A glutamate projecting from a helix of the Mesorhizobium N-acetyltransferase marks the site considered here, and the CDR2 loop of a 122-residue nanobody meets it with both backbone and side-chain hydrogen bonds. Around it, the target presents further glutamates, an arginine and several hydrophobic side chains. All structures and effects on binding described here are computed predictions, not measurements.

Target sequence: MFSIAWGTVPEINEGIAEFVGARIEGGYRGFGEHMSMAVLDGERLVAGLVFHNYSPETGVIEFSAASSSERWLTRPVLWAMFDYAFNQAKCQMVLMRVSELNRTWNGRGIRRILRAYGFKETRIDDLRGRGIAEMVYTLTDEAWASNGFHRQHAKEARIAA

Starting binder sequence: QVQLQESGGGLVQPGGSLRLSCAASGFTLSDYFMSWVRQAPGEGREWVSRISFDGSLTYYADSVKGRFTIARDNVKNTLYLLMDSLKSDDTAVYYCARVKISSNPDGGESYWGQGTQVTVSS

Predicted starting complex, target first:
Amino acid sequence: MFSIAWGTVPEINEGIAEFVGARIEGGYRGFGEHMSMAVLDGERLVAGLVFHNYSPETGVIEFSAASSSERWLTRPVLWAMFDYAFNQAKCQMVLMRVSELNRTWNGRGIRRILRAYGFKETRIDDLRGRGIAEMVYTLTDEAWASNGFHRQHAKEARIAA
Amino acid sequence: QVQLQESGGGLVQPGGSLRLSCAASGFTLSDYFMSWVRQAPGEGREWVSRISFDGSLTYYADSVKGRFTIARDNVKNTLYLLMDSLKSDDTAVYYCARVKISSNPDGGESYWGQGTQVTVSS
Repeated sequence: MFSIAWGTVPEINEGIAEFVGARIEGGYRGFGEHMSMAVLDGERLVAGLVFHNYSPETGVIEFSAASSSERWLTRPVLWAMFDYAFNQAKCQMVLMRVSELNRTWNGRGIRRILRAYGFKETRIDDLRGRGIAEMVYTLTDEAWASNGFHRQHAKEARIAA
Repeated sequence: QVQLQESGGGLVQPGGSLRLSCAASGFTLSDYFMSWVRQAPGEGREWVSRISFDGSLTYYADSVKGRFTIARDNVKNTLYLLMDSLKSDDTAVYYCARVKISSNPDGGESYWGQGTQVTVSS
């Protein structure tokens, strides 16, 4: 069972972002101001997430993610990701930007999971250069609140409160 | 079988240099932040240096900053500590360790090698 640690310690925050940046296209350039989250198997880092490009004026935040393991997107992990964005940061929308050429994205089944989770997929031709599309994934707070993935988790959270 | 094996310690004169190595087996080093810590006789453990997953972020205790360099070779699954301008105060057993990732600032280290002795004496 995976556990979660937030990058509230600055060194850890930067290290998780480094893990993600090394594994995504263009990530070597960094994320600017960010908050990161680790997905752990015991003490081993198996996935990292970076929340960045926060716009309080529009209520939009972007996230980027990478893993060294499969099947890390469990319901508790998904809850933690979007609880941060929607409940703590008070965003109305979360987005991802992914190159259509991203081999990690296409090889991991993540697109299918996120589509089932309620993300809207939008193709923007030529946005990553002539002939190369950017795939933009958006999730609204309303879509998140109404998805079926969190019935059990929301029930468990109310009992723990 | 998780193992960390330190080597490269020895006796050196003040101002001298040493390179410590830490060979990891049974786990993939690049999945972990790594640290060097040391323990002088009769003292508690003192953190020396830390390095991020791919080595691009390095951190040093004030007492060694500018003199020590931490590095890693994830292909060889090995951690290094390059020690220059050694002082008698650097005499200790040196350990490599895995960093415990935690939301709390006092996460620390969670698994240790056997250590290698460094002795700096005139």

Each variant is made from the best design so far, called the baseline, and is compared with it. All changes are in the binder.

The first change, F33T, replaces a CDR1 phenylalanine that rests against target E11, I12 and G15. The predicted result is a loss of binding relative to the baseline. The variant cannot be placed on the target with confidence, possibly because threonine is too small to cover the helix surface as the ring does. F33 stays.

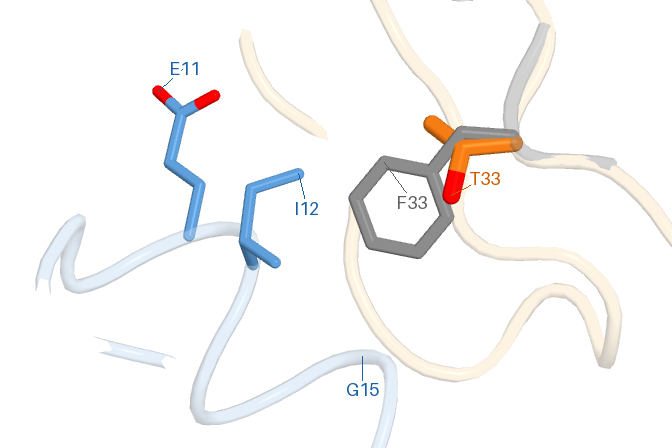
F33T is overlaid on the earlier pose, with the old side chain in gray, the new one in orange and target E11, I12 and G15 in blue. Only one of the repeated predictions is pictured each time, with dashes for its possible hydrogen bonds; a bond that most other predictions lack is treated as absent in the text.

R50Y and D54I come together in CDR2, where R50 forms a salt bridge with target E11 and D54 lies against the like-charged target E18, sharing a backbone hydrogen bond with it. The modelled affinity exceeds that of the baseline. Y50 has no stable partner, while I54 keeps the backbone bond and touches target E18 and A22. Relief of charge repulsion may outweigh the lost salt bridge, although neither change is tested alone. Both are carried forward.

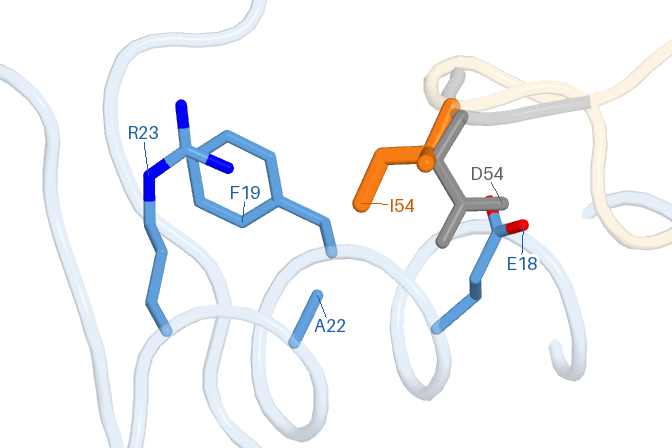
D54I is shown with target E18, F19, A22 and R23.

K100R alters a CDR3 lysine that only grazes target E43. The change leaves predicted binding essentially as it was. Arginine also makes only marginal contact with E43, so it probably offers nothing new, and K100 is retained.

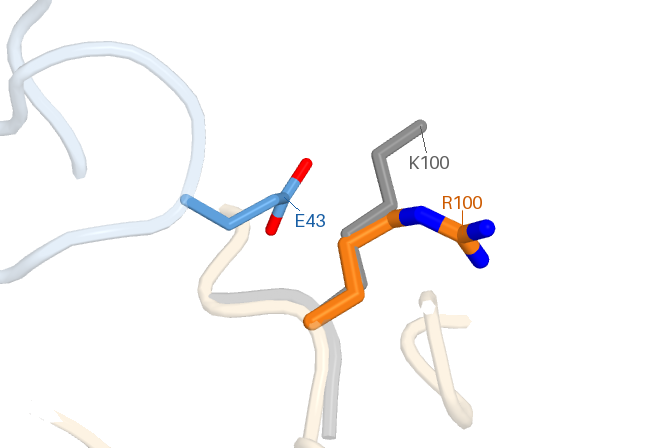
K100R is shown beside target E43.

Y50N replaces the binder tyrosine that lacks a lasting contact with the target. Here computed binding improves. N50 forms a hydrogen bond with target E11, suggesting that the compact amide places a donor near the carboxylate more readily than the bulky phenol can. This variant becomes the baseline.

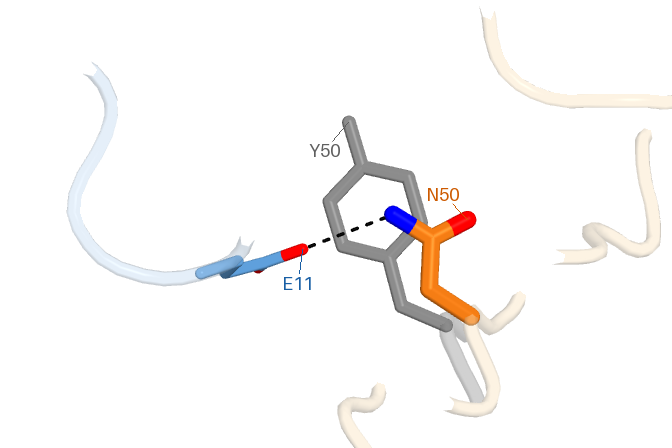
Y50N is shown beside target E11.

F53Y and Y59F add a hydroxyl to one CDR2 ring and remove it from another. F53 contacts target G15 and L45 and has a backbone bond to E18, while Y59 leans on target E11. With both included, the binder is expected to track the baseline closely. Y53 adds contact with target F19 and F59 stays against E11, but binder L57 loses contact with E18. The hydroxyls appear to have little net effect, and neither change is kept.

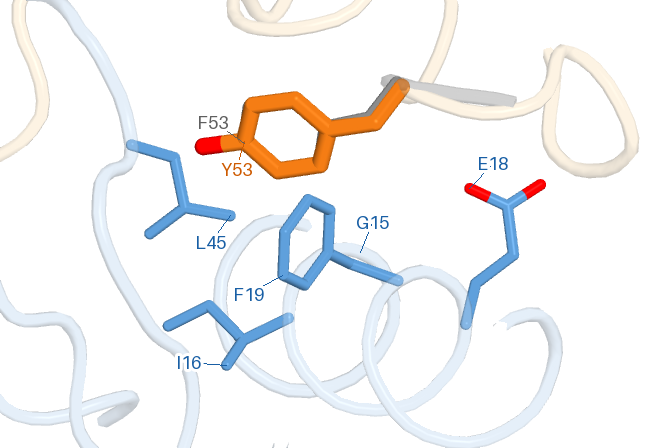
F53Y is shown among target G15, I16, E18, F19 and L45.

G55I puts a branched side chain on a CDR2 glycine whose backbone hydrogen-bonds to target E18. Predicted binding falls far behind that of the baseline. No reliable binding pose emerges. Glycine permits tight turns and occupies little room, so isoleucine may distort the loop around E18 or crowd the helix. G55 stays.

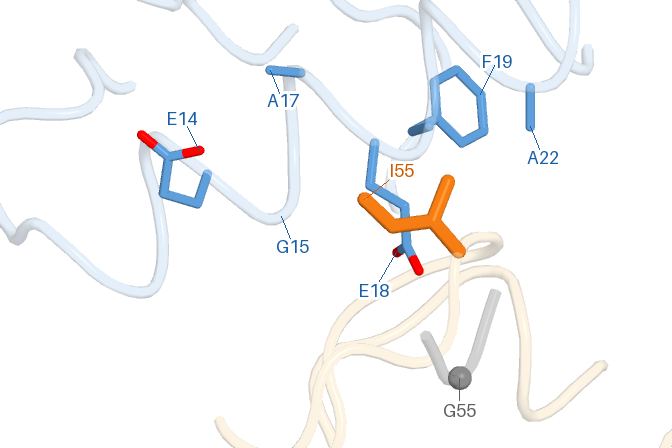
G55I is overlaid on the earlier pose, with target E14, G15, A17, E18, F19 and A22.

Y32N and I101L affect two loops: Y32 in CDR1 lies against target E43 and R44, and I101 in CDR3 against target I12 and L40. The computed result is a large loss of binding relative to the baseline. The placement of the variant is too uncertain to assign contacts. Removal of the broad aromatic face and reshaping of the hydrophobic contact could both contribute. The pair is discarded.

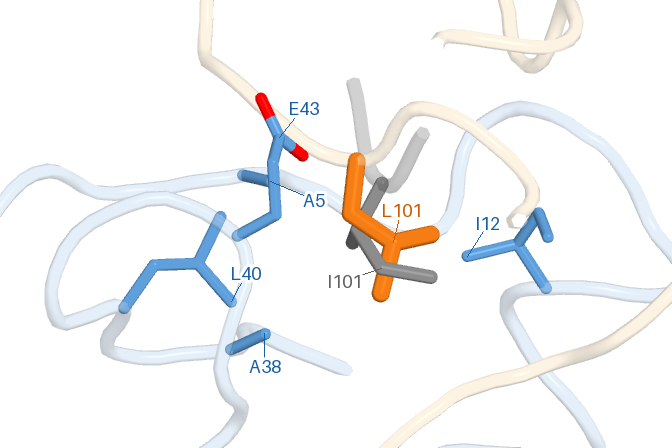
I101L, from the double variant, is shown with target A5, I12, A38, L40 and E43.

I101L is next made alone, at the same contact with target I12 and L40. Its predicted affinity trails that of the baseline. Leucine touches the same residues, so the contacts do not explain the loss, though isoleucine's branching may fit more closely. The drop is smaller than for the pair, implying that Y32N adds a cost there. I101 is retained.

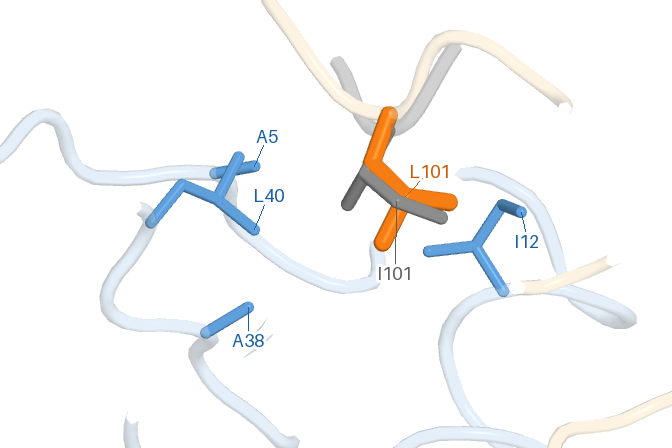
I101L is shown with target A5, I12, A38 and L40.

I54V is combined with S103P. I54 touches target E18, F19 and A22, while S103 in CDR3 hydrogen-bonds to the backbone of target W6 and, through its own backbone, to target T8. Together the changes reduce modelled binding. V54 keeps only the interactions with E18, and P103 merely brushes target I4 and A5. Proline has neither a hydroxyl nor a backbone NH, which plausibly explains the missing bonds, but the two effects are not separated here. Neither change is adopted.

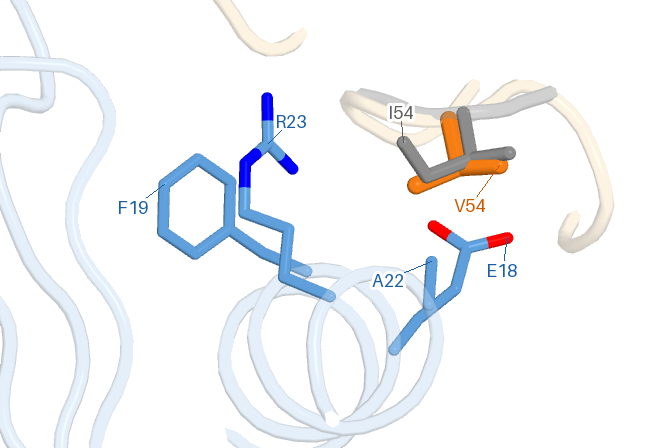
I54V is shown with target E18, F19, A22 and R23.

L57M and S103W replace a CDR2 leucine lying against target E14 and E18 and the serine bonded to target W6 and T8. In this case predicted binding worsens sharply. M57 preserves the leucine's contacts, whereas W103 finds no consistent partner. The lost serine bonds are the likelier cause, although a cost from methionine cannot be excluded. The baseline stands.

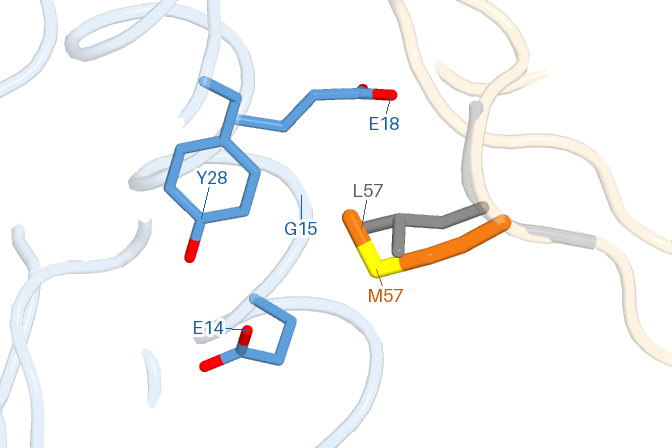
L57M is shown with target E14, G15, E18 and Y28.

S56N and Y59H alter the CDR2 serine that bonds to target E18 through both backbone and side chain, and the tyrosine resting on target E11. With these included, the binder is expected to underperform the baseline by a wide margin. N56 keeps only the backbone bond. H59 still touches E11, but binder N50 loses its hydrogen bond there. Weaker bonding to both glutamates may account for the decline, and the pair is dropped.

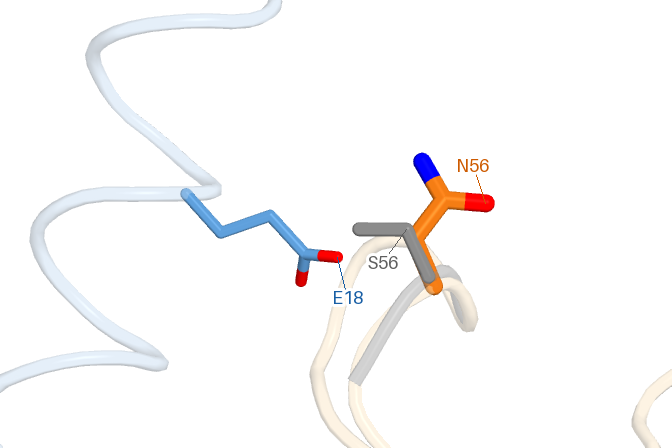
S56N is shown beside target E18.

Y32W enlarges the ring against target E43 and R44, while S56D replaces the serine bonded to target E18. Computed binding by this variant trails that of the baseline. W32 retains the tyrosine's partners. D56 keeps the backbone bond but exchanges a hydroxyl donor for a negative charge next to E18, a plausible source of the loss that is not tested separately. Y32 and S56 remain.

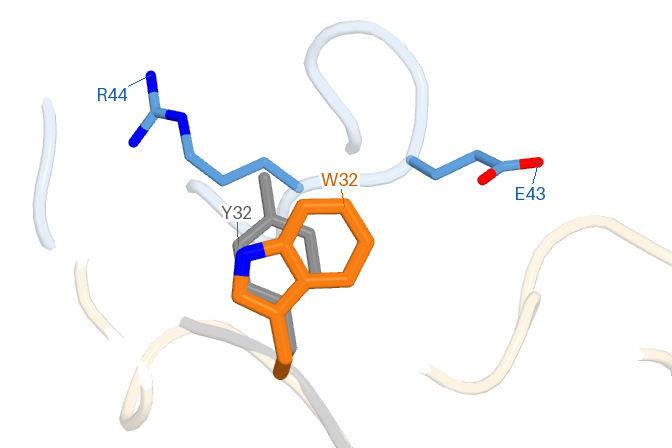
Y32W is shown with target E43 and R44.

S103P is now made alone, at the serine that bonds to target W6 and T8. The result is a large predicted loss of binding. P103 only skims target S3, I4 and A5, supporting the inference that the serine helps anchor CDR3 in this baseline, and it is not kept. The contacts do not explain why the loss is milder when I54V is also present.

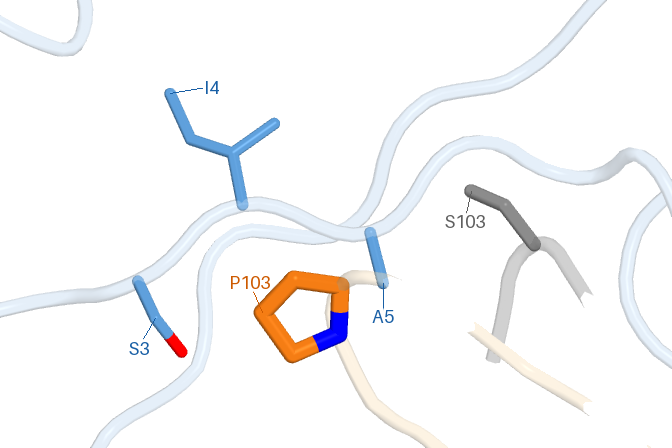
S103P is shown with the old binder overlaid on the new pose, beside target S3, I4 and A5.

I54V is paired with N104Y. I54 contacts target E18, F19 and A22, and N104 in CDR3 scarcely reaches target V9. The modelled affinity exceeds that of the baseline. Y104 lies across target V9, E11 and I12 and hydrogen-bonds to E11, while V54 again keeps only its interactions with E18. Tyrosine suits this mixed nonpolar and acidic patch and may drive the gain, but no variant isolates it. Both changes are carried forward.

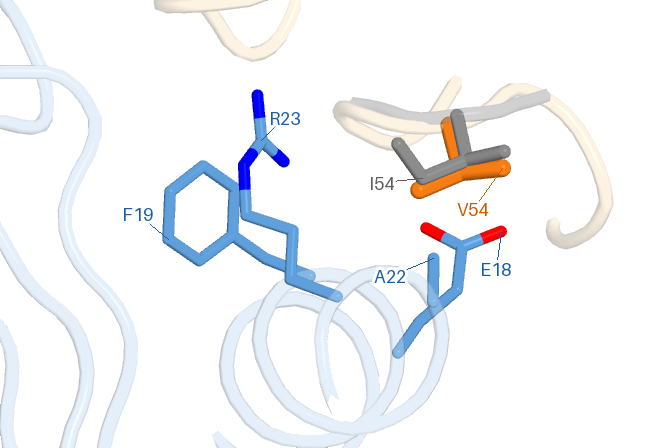
I54V, from the variant with N104Y, is shown with target E18, F19, A22 and R23.

K100R recurs on this baseline, in which the lysine now rests against target E43. The change leaves predicted binding about where it was. R100 keeps the contact and adds a salt bridge to E43, whose benefit may be offset by the cost of desolvating the charges and ordering a long side chain. K100 stays.

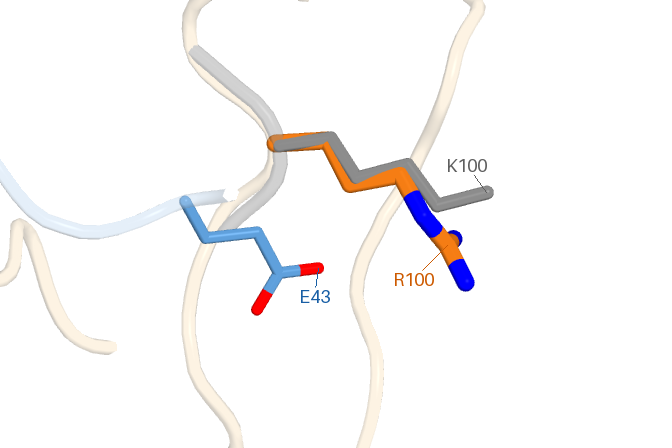
K100R is shown next to target E43.

Y59T replaces the CDR2 ring that leans on target E11 with a small polar side chain. Here computed binding holds. T59 still touches E11 and gains a hydrogen bond to it, which perhaps compensates for its smaller surface. Y59 is retained.

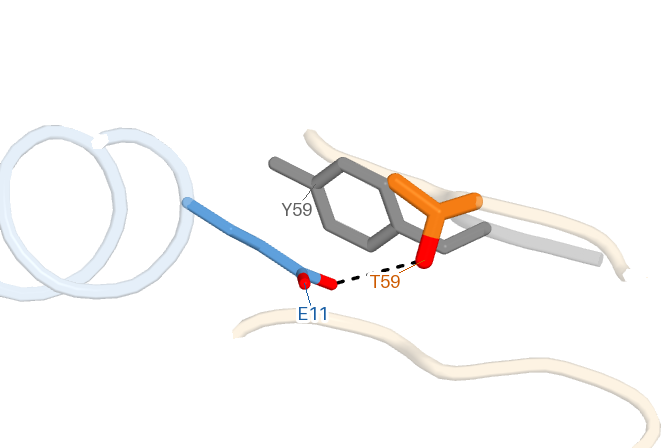
Y59T is shown beside target E11.

The best design overall is the variant that introduces I54V and N104Y. It differs from the starting nanobody by R50N, D54V and N104Y, is predicted to bind far better, and has a confidently modelled interface.

Final binder sequence: QVQLQESGGGLVQPGGSLRLSCAASGFTLSDYFMSWVRQAPGEGREWVSNISFVGSLTYYADSVKGRFTIARDNVKNTLYLLMDSLKSDDTAVYYCARVKISSYPDGGESYWGQGTQVTVSS

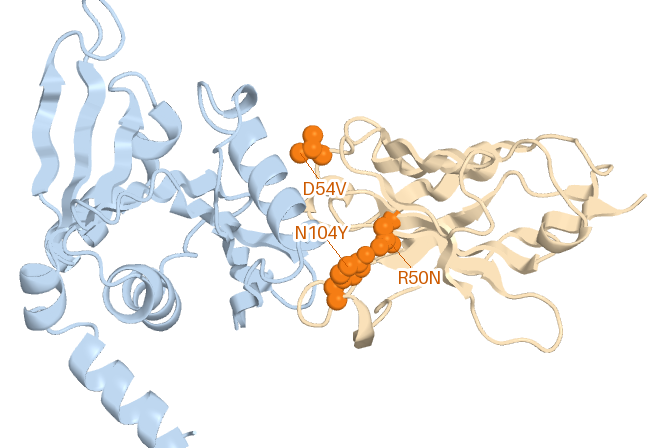
The whole final complex is shown with the target in pale blue, the binder in pale orange and the side chains that differ from the start as orange spheres.

For this target, the predictions favor a binder that meets the helix glutamates with neutral hydrogen-bond donors and covers the neighbouring surface with well-fitting nonpolar groups. Target E18 is held by binder S52, S56 and the backbone of positions 54 to 56, with a branched hydrophobic residue at 54, glycine at 55 and L57 alongside. Target E11 is served by asparagine at binder position 50 and tyrosine at 104, while position 59 tolerates threonine as well as tyrosine. Aromatic rings at binder positions 32, 33 and 53 and isoleucine at 101 supply much of the packing, and binder D31 provides an acidic partner for target R44.

The predictions disfavor acidic side chains near target E18, bulk at binder position 55, small replacements for the rings at 32 and 33, and leucine at 101. They also favor keeping serine at 103 over proline or tryptophan, although those comparisons precede N104Y and the serine's bonds are not among the final contacts. An added salt bridge from binder position 100 to target E43 brings no predicted advantage.